Interviewer: The target is an RNA polymerase sigma factor from Prolixibacteraceae, possibly just one domain of it: MPEKVNKTDEGILWKTMKSGDQKSFSEIFKFYYPKLYTYGIKLVPFNDFVRDQIQDLFISIWQNREGLGEVSNVKAYLFISLRRRLFASTKSKVYAAPLDSISEKDSKALIFEPNEFIDKEFISNNVKERLIENLNSLPVIQREIIFLRFYNRLTYKEISDIVDMKEQSVKNSMPKIFQKLSVGITDVPKEDMEDMDIMLFNLFLLLLKK

The starting design is a 70-residue minibinder: SSEEIEEYIEDRLDRAEEVIDDMEEDDDEDNEVDRKILRKLLEKFYEYMKKHAGDNEKLMKKFEELFERL

Designer: All structures and effects on binding here are a prediction model's informed guesses, not measurements.

Interviewer: The first candidate is R15L, in the binder's first helix, where arginine only grazes target L205. Is complex formation favoured or disfavoured?

Designer: Favoured, in the prediction, so this becomes the working design. Leucine rests against target L205 and K209, and binder V19 now reaches both. A compact hydrophobic side chain probably suits L205 better than a charged one.

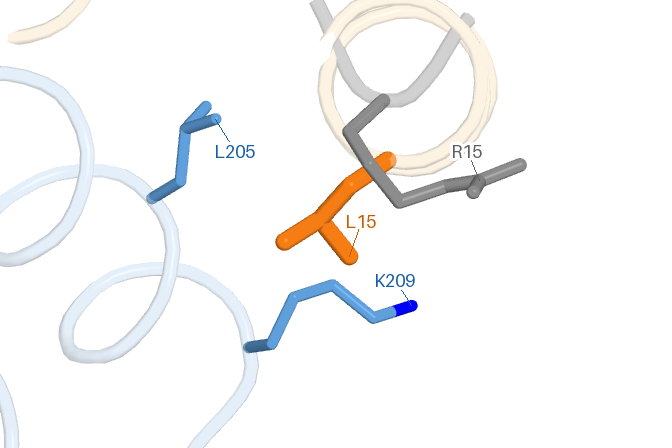
R15L beside target L205 and K209, with the old side chain gray, the new one orange and target residues blue. These views use one predicted model apiece and draw its polar contacts as dashes; only those that persist from model to model count as bonds in the text.

Interviewer: In the same helix, Y8 lies against target F122 and I198 and hydrogen-bonds to N202. Does Y8N tighten or loosen the modelled complex?

Designer: It loosens it, so tyrosine stays. Asparagine hardly reaches F122 and loses the other two contacts. It seems too small and polar to cover that hydrophobic patch.

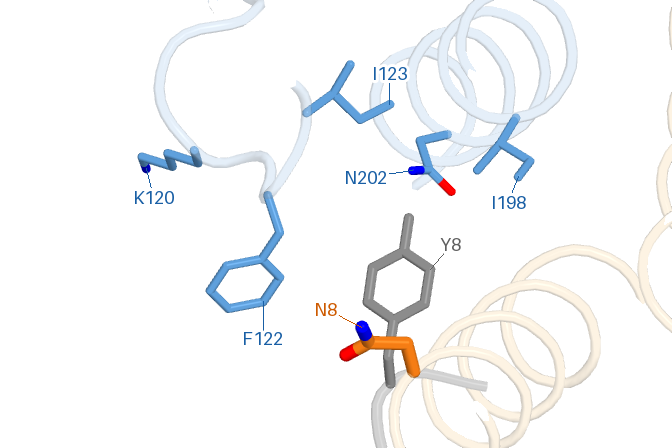
Y8N with target F122, I198 and N202.

Interviewer: L41, in the binder's second helix, touches target L200, F201 and F204. Is L41Y beneficial, detrimental or neutral?

Designer: Detrimental to predicted binding, and we keep leucine. Tyrosine gains target F178 and a hydrogen bond to S182, but gives up F204. Accommodating a hydroxyl may pull the ring from a better position in this nonpolar pocket.

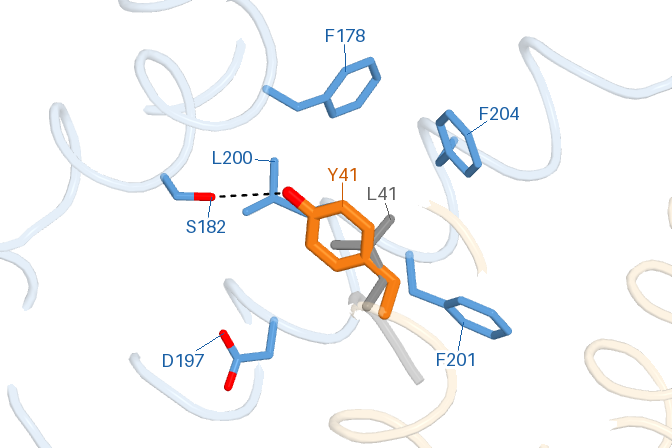
L41Y among target F178, S182, L200, F201 and F204.

Interviewer: Take L41F together with D30N. Also in the second helix, D30 forms a salt bridge with target R149, touches T155 and Y156, hydrogen-bonds to the Y156 backbone, and sits near the like-charged E167. Does affinity improve?

Designer: Yes, predicted affinity improves, and both substitutions join the working design. Phenylalanine keeps all three of leucine's partners and adds target F178. Asparagine holds on to T155 and Y156, shedding both the salt bridge and the repulsion. Fuller packing or charge relief could be responsible; this candidate cannot separate them.

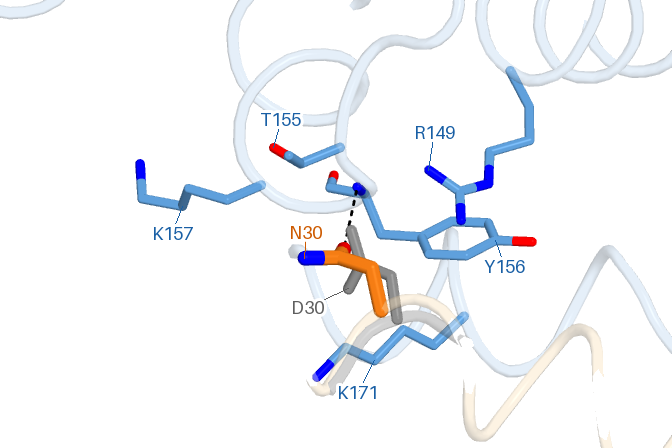
D30N near target R149, T155 and Y156.

Interviewer: Binder Y8 now contacts target K120, F122 and I198. Is Y8P harmful or helpful?

Designer: Very harmful, apparently, in the model, and we drop it. Proline makes no lasting contact with the target. It removes the aromatic ring and, lacking a backbone amide hydrogen, may also distort the helix.

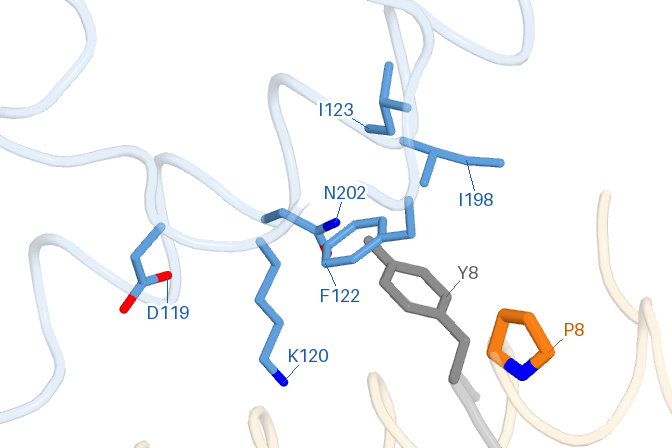
Y8P with target K120, F122 and I198.

Interviewer: What's the verdict on Y8F with L38F? The tyrosine has those same partners, and L38, in the second helix, leans on target F204.

Designer: Neutral. Predicted binding is about the same, so neither is adopted. F8 keeps tyrosine's partners and adds target I118, while F38 spreads across F204, L205 and L208. The extra contacts bring no evident gain. The ring at position 8 seems to matter more than its hydroxyl, though the two substitutions could offset each other.

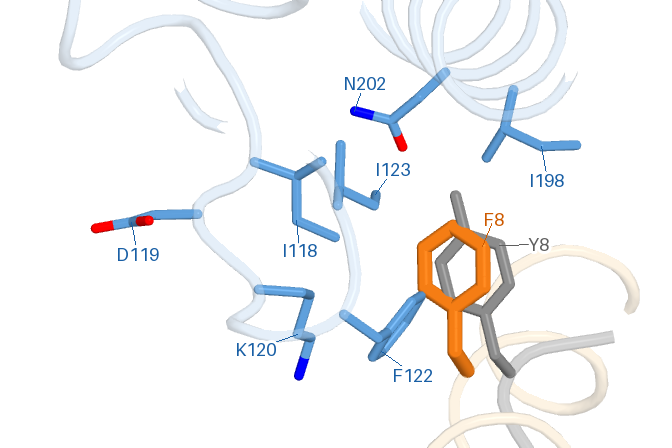
Y8F with target I118, K120, F122 and I198.

Interviewer: Consider I37V, L42W and K44Q, all in the second helix. I37 touches target M174, P175, F178 and F204, and L42 touches F201. K44 hydrogen-bonds to S182 and forms a salt bridge with D197. Is the complex favoured or disfavoured?

Designer: Disfavoured, by the prediction, so all three are set aside. Valine and tryptophan keep the same partners. Glutamine retains the hydrogen bond and touches D197, but cannot form the salt bridge. That loss may matter, as might the smaller valine or the bulkier tryptophan.

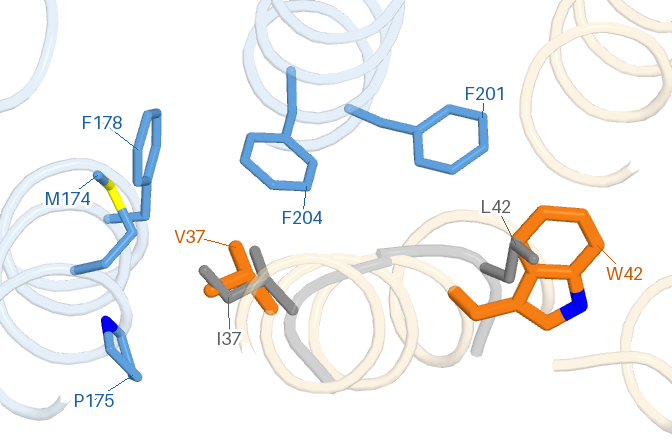
I37V and L42W against target M174, P175, F178, F201 and F204.

Interviewer: Binder F41 sits among target F178, L200, F201 and F204. Does F41W tighten or loosen the modelled complex?

Designer: It loosens it greatly, and phenylalanine remains. Tryptophan keeps L200 and F201 but trades F178 and F204 for the polar S182 and D197. The double ring is probably too large to settle into the pocket.

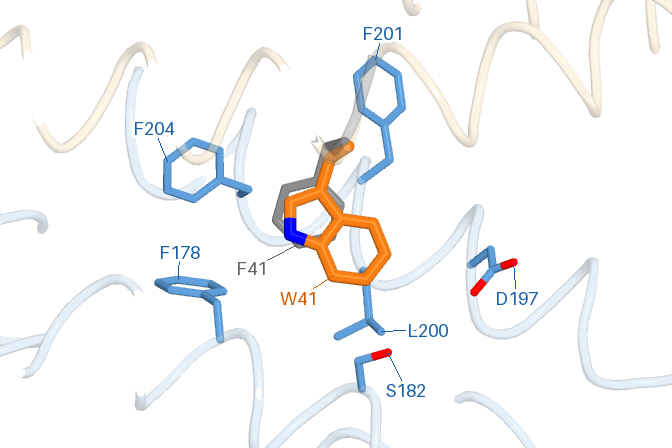
F41W among target F178, S182, D197, L200, F201 and F204.

Interviewer: One helical turn along, binder F45 covers target I198 and F201. Which label fits F45L: beneficial, detrimental or neutral?

Designer: Strongly detrimental, as computed, so F45 stays. Leucine holds neither contact steadily. Being hydrophobic is evidently not enough here; the position seems to need the ring's reach and flat face.

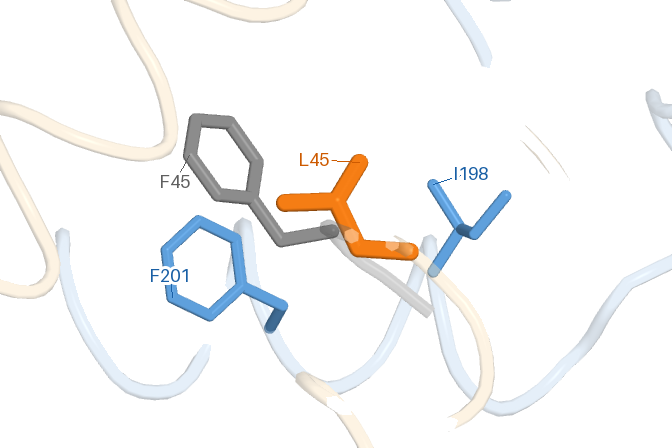
F45L facing target I198 and F201.

Interviewer: Next is L42Q with Y48I, in the same helix. L42 meets target F201, and Y48 lies against E194 and I198. Does affinity improve?

Designer: No, predicted affinity drops sharply, and neither is kept. Glutamine loses F201. Isoleucine retains tyrosine's partners, but binder F45 slips off target I198. Thinner hydrophobic cover over F201 and I198 is a plausible cause, though I can't divide the blame.

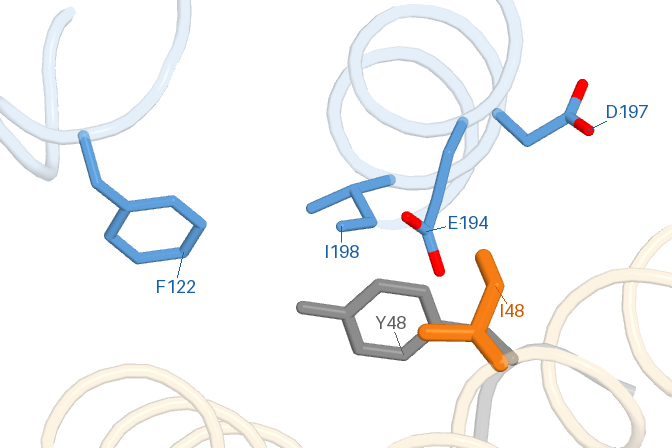
Y48I with target E194 and I198.

Interviewer: Binder L38 contacts target F204. Is L38N, on its own, harmful or helpful?

Designer: Severely harmful, the model suggests, so leucine stays. Asparagine finds no steady partner, the binder shifts on the target, and binder F45 loses target I198. A polar amide is probably costly beside this hydrophobic surface, where it cannot easily satisfy its hydrogen bonds.

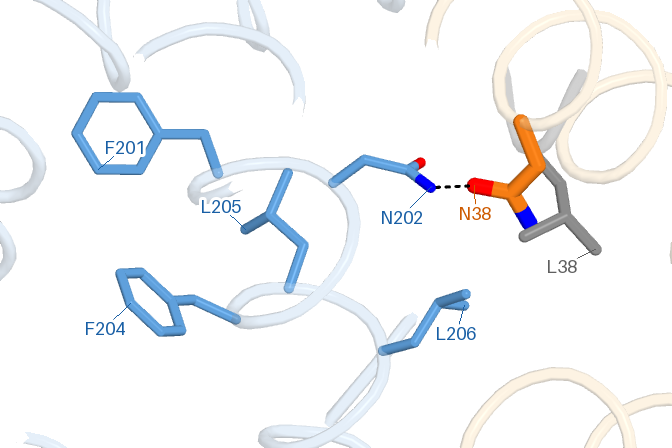
L38N near target F201, F204 and L205.

Interviewer: What's the verdict on D28A, L38V and H52T? D28, in the binder's loop, just brushes target T155, and L38 touches F204. H52, in the second helix, rests on E194 and hydrogen-bonds to it.

Designer: Unfavourable, with much weaker predicted binding, so the working design stands. Valine still touches F204, but alanine and threonine have no steady contacts, and binder N30 loses target Y156. The missing bond to E194 could contribute, as could placing two beta-branched residues in a helix. No single substitution is isolated.

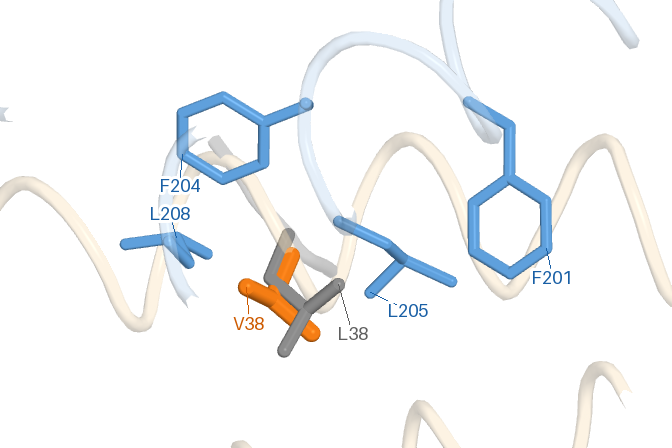
L38V near target F201, F204, L205 and L208.

Interviewer: In the first helix, take R12K with V19A. R12 has a salt bridge to target D119 and a hydrogen bond to N202, while V19 touches L208 and K209. Is complex formation favoured or disfavoured?

Designer: Neither; predicted formation is essentially unaffected, and we don't adopt them. Lysine keeps only the bond to N202, and alanine keeps only L208. Binder D22 also loses its salt bridge to target K209. Those lost contacts appear dispensable.

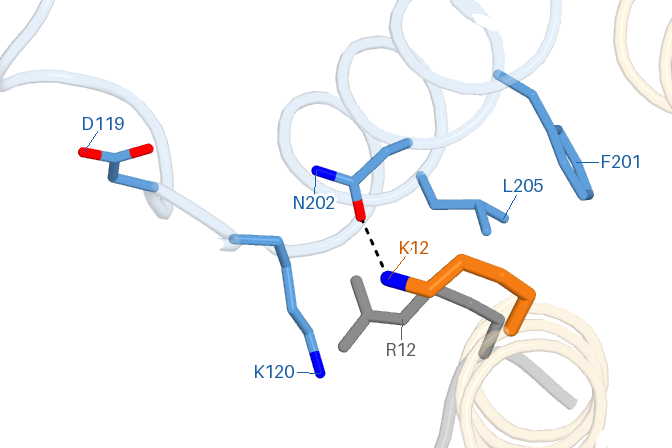
R12K with target D119 and N202.

Interviewer: Now V33Q with K51Y, in the second helix. V33 sits against target Y156 and K171, and K51 forms a salt bridge with E194. Does the modelled complex tighten or loosen?

Designer: It loosens considerably, so both are dropped. Glutamine keeps valine's partners, but tyrosine makes no stable contact. Binder Y48 also loses touch with target E194, and H52 loses its hydrogen bond there. Weakening that cluster is a likely cause, although V33Q may contribute.

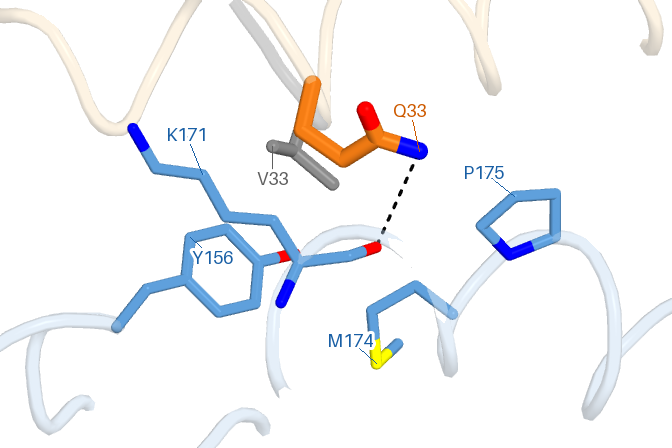
V33Q with target Y156 and K171.

Interviewer: Binder F41 still contacts target F178, L200, F201 and F204. Is F41R beneficial, detrimental or neutral?

Designer: Highly detrimental in the prediction, so phenylalanine is retained. Arginine touches three of those partners but misses F178, and binder K44 loses its salt bridge to target D197. Putting a charge into this hydrophobic pocket probably carries a heavy cost.

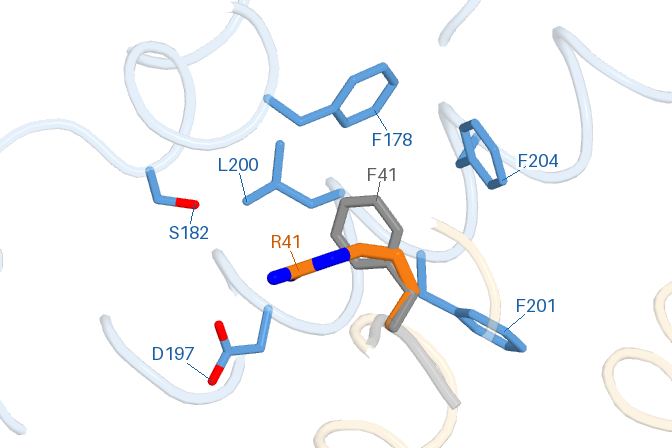
F41R among target F178, L200, F201 and F204.

Interviewer: Take R12N, D34L and L38A. R12 bonds to target D119 and N202. D34, in the second helix, has a salt bridge to R149, a hydrogen bond to Y156 and a contact with L208. L38 touches F204. Does affinity improve?

Designer: Yes, computed affinity improves, and all three are carried forward. The binder settles into a shifted position. Asparagine hydrogen-bonds to target N202 and rests against it, leucine lies on P175, F204 and L208, and alanine still meets F204. Leucine may suit that nonpolar patch better than aspartate, with alanine leaving room for the shift, but their separate contributions are unknown.

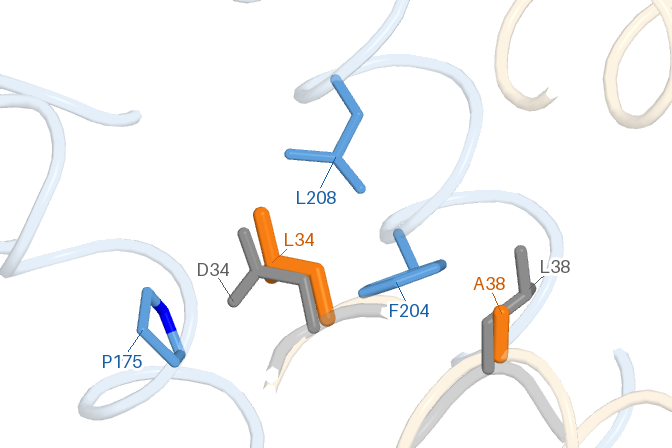
D34L and L38A with target P175, F204 and L208, with the old binder overlaid on the new pose.

Interviewer: Which design is best overall?

Designer: That last candidate, carrying R12N, R15L, D30N, D34L, L38A and L41F. It is predicted to bind far better than the starting design, with a confidently modelled interface. Its sequence is: SSEEIEEYIEDNLDLAEEVIDDMEEDDDENNEVLRKIARKFLEKFYEYMKKHAGDNEKLMKKFEELFERL

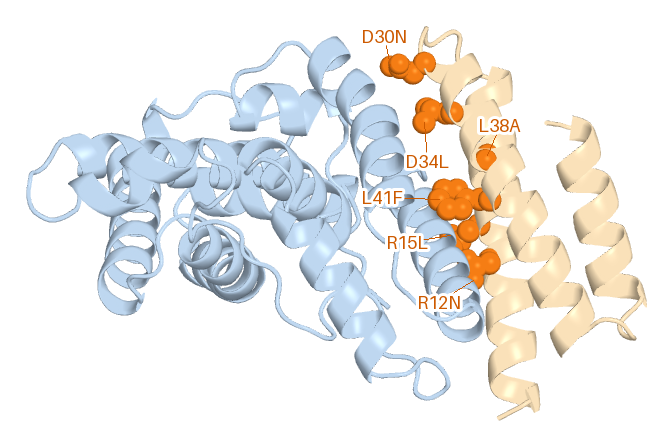
The whole final complex, with the target pale blue, the binder pale orange and side chains that differ from the start as orange spheres.

Interviewer: What does this target want from a binder?

Designer: The predictions favour hydrophobic cover along the target helix running from I198 to L208. Binder position 41 does best with phenylalanine, contacting target F178, L200, F201 and F204; tyrosine, tryptophan and arginine all do worse. Position 45 favours phenylalanine over leucine against target I198 and F201. Position 8 favours an aromatic ring by target F122 and I198, so avoid asparagine or proline there. Position 15 prefers leucine to arginine beside target L205.

The evidence elsewhere comes mostly from combined substitutions and is less certain. The best design has leucine at 34 and alanine at 38 against target F204. Position 38 can be small or large in the right company, but asparagine is strongly disfavoured, and the candidate with valine fares badly too. It seems prudent to keep binder I37, L42 and Y48.

Among polar contacts, the predictions favour preserving binder K44 by target D197 and K51 by E194, while the salt bridges to target R149 and D119 look expendable. Above all, they favour nonpolar side chains that fit the hydrophobic centre, with charges kept to its edges.